The starting design is a nanobody that lays all three CDRs across the helices and adjoining loops of a bacterial tellurite resistance protein of the TerB family.

Target: MTDESLLGRVATKLSEPPSYAEPGQKGSILTVAAASFGSKPTTDDVTQPTGFDPEAAALFEAVVESAYLVANADGHFDDTERAAFEQVVVTACQGAVEEGQVHALIEDLADLVQEDGIDKRIEMVARTISKVDHQQEVLRVASLLAQVSGGVSDEERDVLVKLQRAFELDDAALARALSEAEGAFAE

Starting nanobody: QVQLQESGGGVVGPGGSLRLACAFSGRIKAISVMAWFRQTPGEERDFVAAIRWFGPGASYGDFVEGRFTITRDNAKNTVNLQMNFLKPEDTADYYCAAIRYRYYEGPETYWGQGTQVTVSS

Folding the sequences together gives this model.
């Protein structure tokens, strides 16, 4: 909260594609998923079509949950840190989501973690985020958002490893995500 | 429990206008979309309009043809449907829906009880 330049740098990095993204990718998985929610469904198999894409909505929520699980790894994610997390997500998405949506989502996720426990939530996220490129970006997004609480603690790193394992990604993928997050604060 | 209450239905002549309102209450922490559907007896519900609750964008069924406008007021937990240039084929029960897209389950949809719109000559 007190360091607006930190929150601004995190939001900026979150809005940018990763250094290894294909040319033409317009933002990170977080911002692309948020923007794609307003698009038409990619499948005809929608029970009650509304012109909005339930798969894009699911992806956005799963990405935010992954980052939340990391940021809340030790259970000491206080109201100030939560507000900063929400502000950074809203800022990074540049109007594709509103603060009320992110706040309501985080409250729902907090309840789900208390009900199910972190390991169960990681399983649910891993079932939803099935593309390797998306899984790699989730580690990056979660590492960046962990910076809101002052860097990646041992507890946060443990949750990142659990996500890495659930995604069946190698140690190089996690190292790459951490390196990108640390690079945001080197300058 | 989520509760939705529609109002504003009634009888109007062809070419007329009506404004439907839907107020909701209860424990929905994250609504994705508020929507209107309509139904005539013996048929399935047809999509009329939807609006993102916490973001930009509205969508309309093809038959709307620019005649209806969906709007929202988040402070009052209401969504409205302005219906202009009404035709006899717009006669139906109109239902408000609150839809939550959850990534680990199918959509949760909460329905209102409906409000009748009759367009008669």
């Amino acid at each position: 909260m007190t360091d607006e330049s930190l929150l601004g740098r995190v939001a900026t990095k979150l809005s940018e594609p990763p250094s290894y993204a294909e040319p033409g990718q317009k933002g990170s998985i977080l911002t692309v998923a948020a923007a794609s929610f307003g698009s038409k469904p990619t499948t005809d198999d929608v029970t009650q079509p509304t012109g909005f894409d339930p798969e894009a909505a699911a992806l956005f929520e799963a990405v935010v949950e992954s980052a939340y699980l990391v940021a809340n790894a030790d259970g000491h994610f206080d109201d100030t840190e939560r507000a900063a997390f929400e502000q950074v997500v809203v800022t990074a998405c540049q109007g594709a989501v509103e603060e009320g949506q992110v706040h309501a989502l985080i409250e729902d996720l907090a309840d789900l973690v208390q009900e199910d426990g972190i390991d169960k939530r990681i399983e649910m996220v891993a079932r939803t985020i099935s593309k390797v490129d998306h899984q790699q970006e989730v580690l990056r997004v979660a590492s960046l958002l962990a910076q809101v609480s002052g860097g990646v603690s041992d507890e946060e790193r443990d949750v990142l490893v659990k996500l890495q394992r659930a995604f069946e990604l190698d140690d190089a993928a996690l190292a790459r995500a951490l390196s990108e997050a640390e690079g945001a604060f080197a300058e | 429990q989520v509760q939705l209450q529609e109002s504003g239905g009634g009888v109007v002549g062809p070419g007329g206008s009506l404004r439907l309102a839907c107020a909701f209450s209860g424990r929905i922490k994250a609504i994705s979309v508020m929507a209107w559907f309509r139904q005539t007896p013996g048929e399935e519900r047809d999509f009329v309009a939807a609006i993102r609750w916490f973001g930009p964008g509205a969508s309309y069924g093809d038959f709307v043809e620019g005649r209806f406008t969906i709007t929202r007021d988040n402070a009052k937990n209401t969504v409205n449907l302005q219906m202009n240039f009404l035709k006899p084929e717009d006669t139906a029960d109109y239902y408000c829906a609150a839809i939550r897209y959850r990534y680990y389950e199918g959509p949760e949809t909460y329905w209102g009880q409906g409000t009748q719109v009759t367009v008669s000559s």

Numbering runs sequentially along each chain, not by an antibody scheme. In CDR3, Tyr101, Tyr103 and Tyr104 rest on largely nonpolar helical surface, while Arg100 and Arg102 pair with the target's Asp108. CDR2 covers the target loop carrying Thr50 and Phe52, and CDR1 reaches the target's Ala104 and Asp111. Every structure and outcome here is computed rather than measured, so treat each as a plausible guess. Each design is compared with the best so far, the reference.

The first design combines F54L and R102Y. The binder's Phe54 lies against target Gly100 and Gln101 and shares a backbone hydrogen bond with Glu98, while its Arg102 pairs with target Asp108. Under these changes, predicted binding is worse. No reliable pose emerges. Losing the ring or the charge could be responsible, and the two cannot be separated.

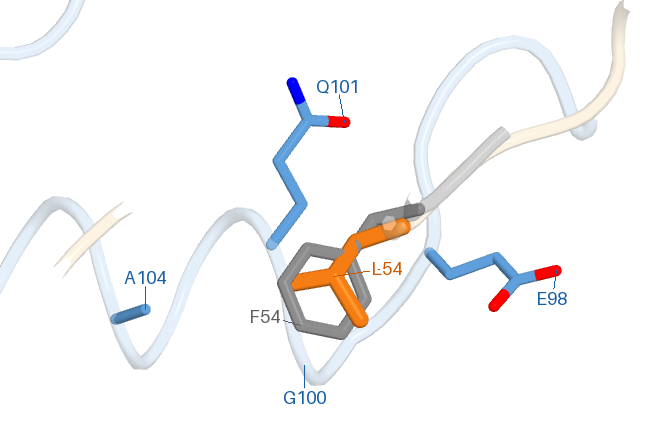
F54L beside target Glu98, Gly100 and Gln101, with the old side chain gray, the new one orange and target residues blue. Dashes in these pictures mark polar contacts in a single prediction; the text counts only contacts that most of the models share.

Next come G55N and Y101F. The binder's Gly55 grazes target Glu98, and its Tyr101 sits on target Phe37, Pro54 and Ala57, hydrogen bonding to Thr50. Honestly, this looks like a step backward in the prediction. The nanobody cannot be placed with confidence, so crowding in CDR2 and the missing hydroxyl both remain suspects.

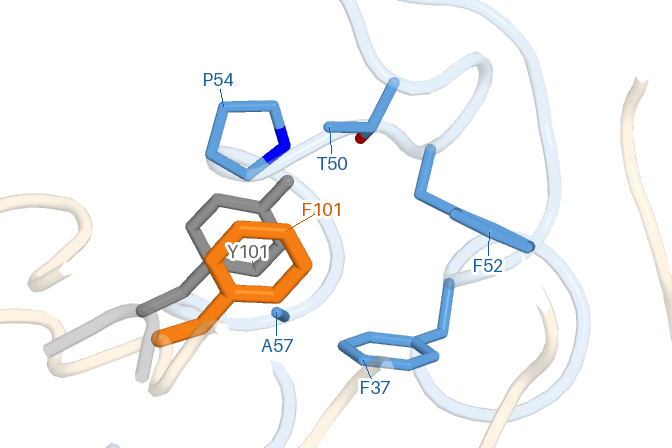
Y101F among target Phe37, Thr50, Pro54 and Ala57.

S59L replaces a serine that touches target Phe52 and hydrogen bonds to the backbone of Thr50. If it goes ahead, the reference is expected to remain the better binder. The pose becomes uncertain; my guess is that this spot prefers a polar side chain.

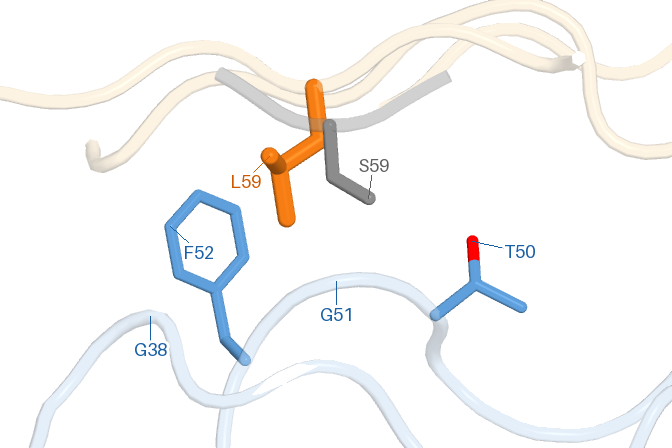
S59L next to target Thr50, Gly51 and Phe52.

K29L and F54W arrive together. The binder's Lys29 leans on target Asp108 and pairs with Asp111, while its Phe54 covers target Gly100 and Gln101. With both introduced, binding is predicted to improve, and this becomes the reference. Leu29 only brushes target Ala104. Trp54 keeps the phenylalanine's contacts and also packs against target Glu98. A broader ring plausibly covers that patch better, though neither change is tested alone.

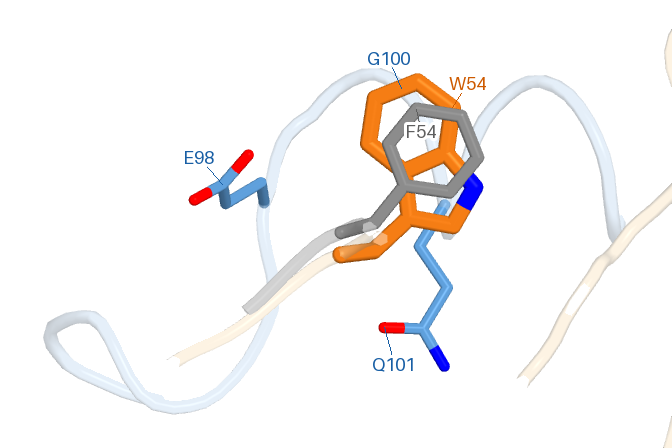
F54W against target Glu98, Gly100 and Gln101.

I51V trims a CDR2 residue that scarcely reaches target Phe52. In short, predicted binding moves neither way, and the reference stays. Valine makes the same glancing contact, so the extra carbon probably contributes little.

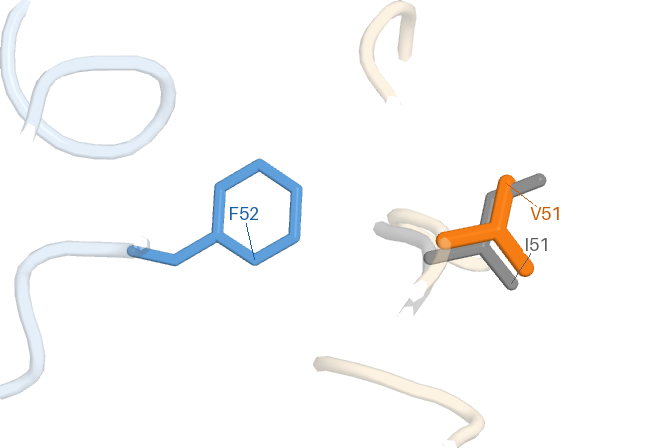
I51V near target Phe52.

G55Y puts a large ring where glycine just skims target Ala96 and Glu98. Under this change, modelled binding is far worse. There is no trustworthy pose to inspect. Both designs replacing Gly55 have lost ground, suggesting that the turn needs glycine's small size or backbone freedom.

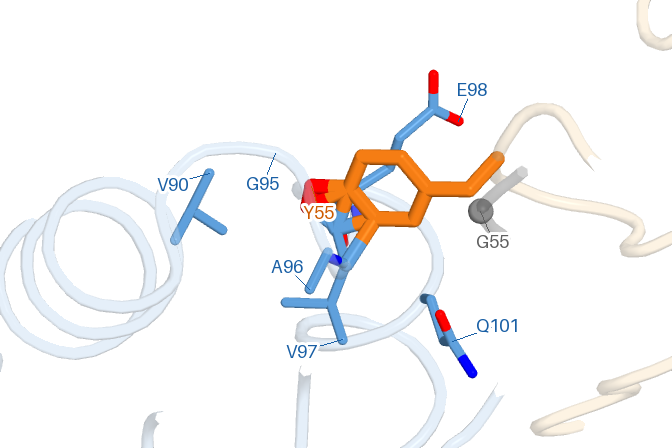
G55Y beside target Ala96, Val97 and Glu98.

V33M lengthens a CDR1 side chain that rests on target Phe37 and Phe52. Frankly, the computed result looks like a setback. No dependable pose is found; perhaps a compact valine fits against those rings where a long, flexible methionine does not.

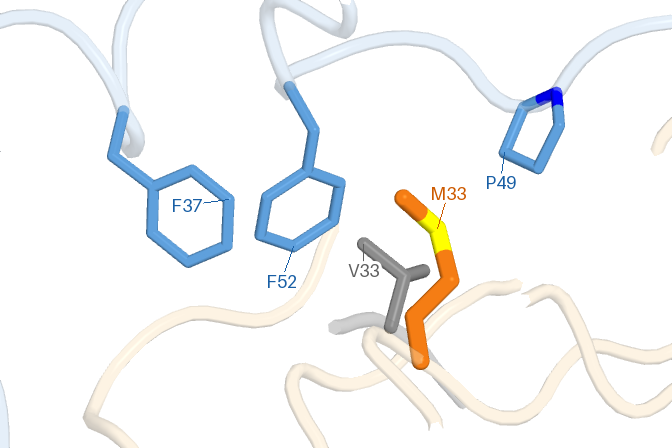
V33M with target Phe37, Pro49 and Phe52.

S59D puts a charge in place of the serine that contacts the target's Thr50 backbone and Phe52. If it goes ahead, the reference is predicted to be outperformed, so the change is kept. Asp59 forms a salt bridge with target Lys40, and the whole pose shifts. The binder's Arg27 now pairs with target Asp108, and its Ala30 packs against and hydrogen bonds to target Gln101. In exchange, its Val33 leaves target Phe37, and its Phe47 and Ala50 leave target Thr50. The benefit may come from the new seating as much as from the charge pair.

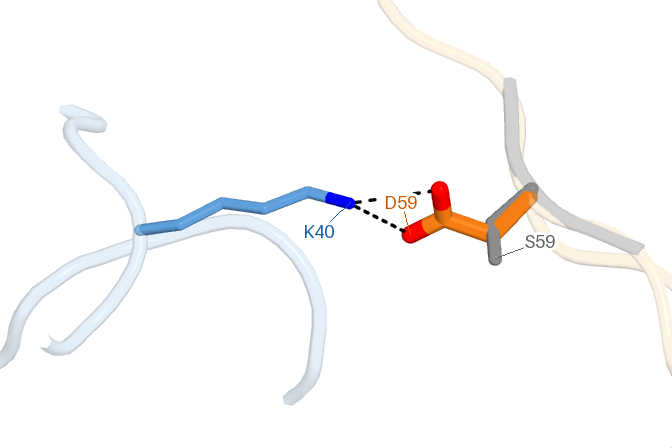
S59D and target Lys40, with the old binder laid onto the new pose.

Y103W and Y104K alter neighbours in CDR3. Tyr103 nestles among target Ala58, Glu61, Ala62 and Thr128, hydrogen bonding to Glu65 and Arg121 and, through its backbone, to Glu61. Tyr104 lies on target Leu112. With these introduced, binding is expected to weaken sharply. The pose moves: Trp103 retains only target Ala58, and Lys104 reaches the backbone of target Arg127. The binder's Arg27 and Arg100 gain contacts, but its Ala30 and Ile31 lose their hold on target Gln101 and Phe52. Tryptophan may fit the tyrosine's niche poorly, although the lysine could also be to blame.

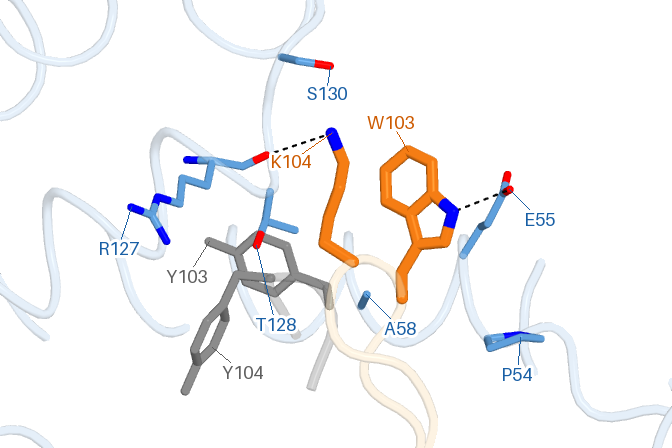
Y103W and Y104K near target Ala58, Arg127 and Thr128, with the old binder laid onto the new pose.

R52S shortens an arginine that lies against target Gly38 and hydrogen bonds to the backbones of Gly38 and Gly51. The direction for predicted binding is steeply downward. Ser52 makes no lasting contact. The binder's Tyr103 loses its backbone bond to target Glu61, while its Asp59 and Tyr104 pick up target Thr50 and Met124. The lost bonds need not be the cause, since a small, flexible residue might also loosen CDR2.

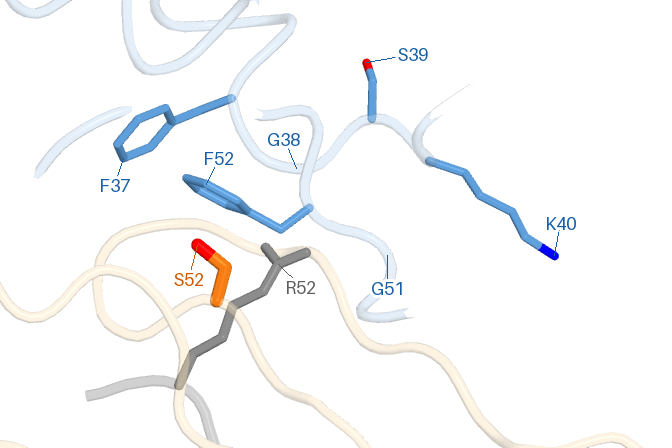
R52S beside target Gly38, Gly51 and Phe52.

Y101M and R102E remove a ring resting on target Phe52, Pro54 and Ala57 and reverse the charge facing target Asp108. Under this pair, computed binding is much worse. No convincing pose remains. Repulsion between carboxylates is a natural explanation, but lost aromatic packing could matter too.

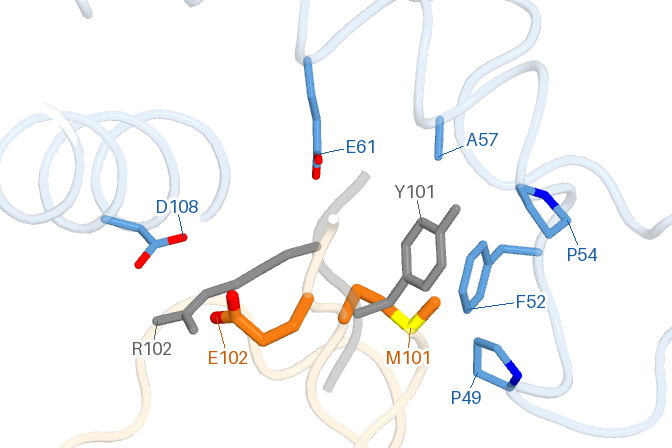
Y101M and R102E near target Phe52, Pro54, Ala57 and Asp108, with the variant laid onto the earlier design's pose.

P107L changes a CDR3 proline that has no consistent contact with the target. This one honestly looks like a predicted improvement, and it becomes the reference. Leu107 reaches target Phe52, and the binder's Tyr101 trades packing on target Pro54 for Glu61. Burying more of the phenylalanine probably helps, evidently enough to offset losing the salt bridge from Asp59 to target Lys40.

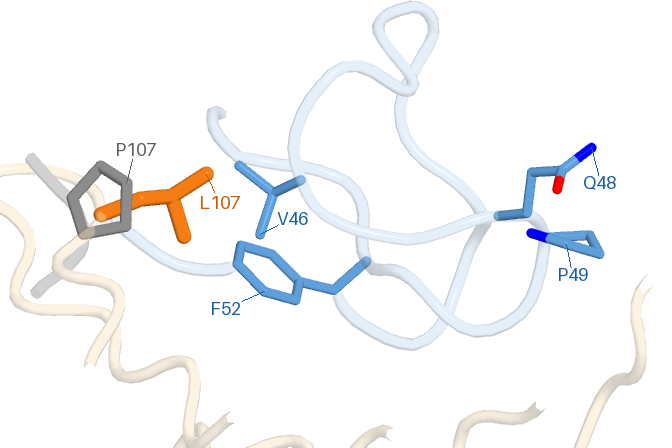
P107L with target Val46, Pro49 and Phe52.

Y103L replaces the tyrosine that sits among target Ala58, Glu61, Ala62 and Thr128 and hydrogen bonds to Glu61 and Glu65. If it goes ahead, the reference is expected to be by far the better binder. Leucine keeps only the packing on target Ala58 and Glu61. The binder's Tyr101 also loses its bond to the backbone of target Pro54, and its Tyr104 slips from target Leu112 to Met124. Hydrophobicity alone seems insufficient here, where tyrosine offers both reach and a polar tip.

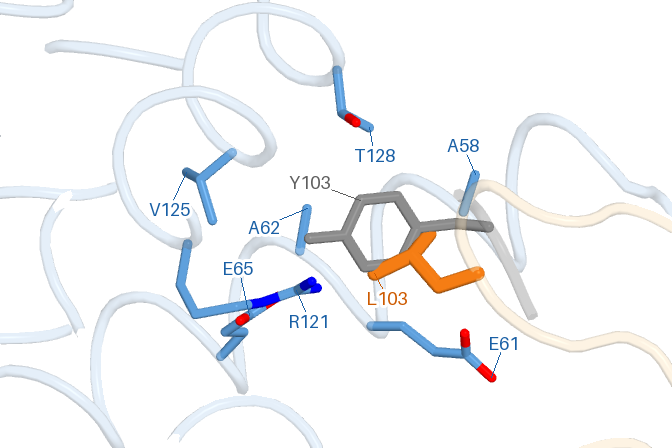
Y103L among target Ala58, Glu61, Glu65 and Thr128.

I28T is paired with Y101F. The binder's Ile28 hardly meets target Ala104, while its Tyr101 lies on target Phe52, Ala57 and Glu61 and bonds to the Pro54 backbone. With both introduced, binding is predicted to weaken greatly. Thr28 has no stable contact, and Phe101 packs against target Phe52, Pro54 and Ala57 without the hydrogen bond. The binder's Leu29 and Ala30 let go of target Asp108 and Gln101, though its Arg52 and Tyr104 gain some packing. Both designs containing Y101F fare worse, which points to the hydroxyl, but a disturbed CDR1 could equally explain this one.

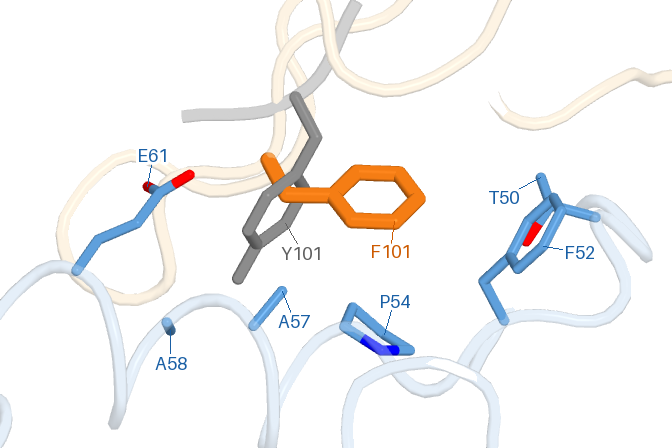
Y101F against target Phe52, Pro54, Ala57 and Glu61.

R52P removes the arginine that still bonds to the backbones of target Gly38 and Gly51. In sum, predicted binding stays about level, and the reference is retained. Pro52 makes no persistent contact, just like serine, so the contacts do not explain their different outcomes. Proline may hold the loop in shape, or Leu107, absent when serine was tried, may compensate.

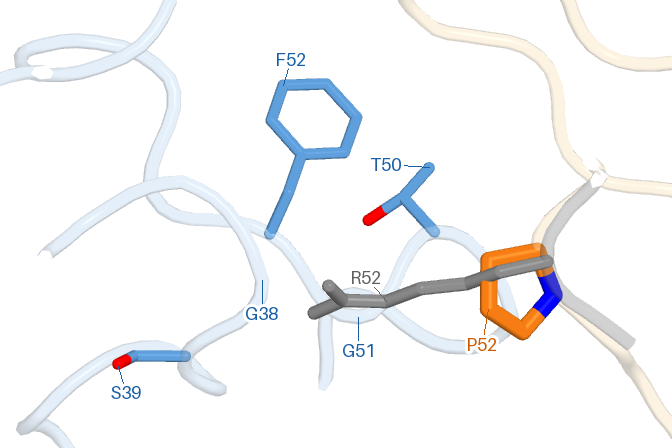
R52P beside target Gly38, Gly51 and Phe52.

The best design overall carries K29L, F54W, S59D and P107L. It is predicted to bind far better than the start, with a confidently modelled interface.

Final nanobody: QVQLQESGGGVVGPGGSLRLACAFSGRILAISVMAWFRQTPGEERDFVAAIRWWGPGADYGDFVEGRFTITRDNAKNTVNLQMNFLKPEDTADYYCAAIRYRYYEGLETYWGQGTQVTVSS

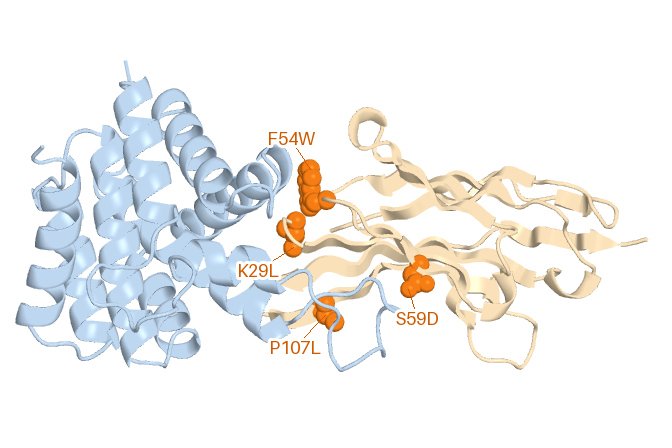
The whole final complex, with the target pale blue, the binder pale orange and side chains that differ from the start as orange spheres.

The predictions favor a binder anchored by CDR3. The clearest preference is tyrosine at 103, filling the niche around target Ala58, Ala62 and Thr128 while bonding to Glu65. Tyr101, Arg102 and Tyr104 also look worth keeping, although each was changed only alongside another residue. The target's Phe52 wants nonpolar cover, supplied by the binder's Ile31, Tyr101 and Leu107, and the acidic patch at target Asp108 and Asp111 suits the binder's Arg27 and Arg102.

In CDR2, the predictions favor aspartate at 59, glycine at 55 and, together with Leu29 in CDR1, tryptophan at 54 over target Gly100 and Gln101. Binder position 52 accepts arginine or proline, but serine fares badly. They argue against leucine at 59 or 103, extra bulk at 33 or 55, and probably any negative charge facing the target's Asp108.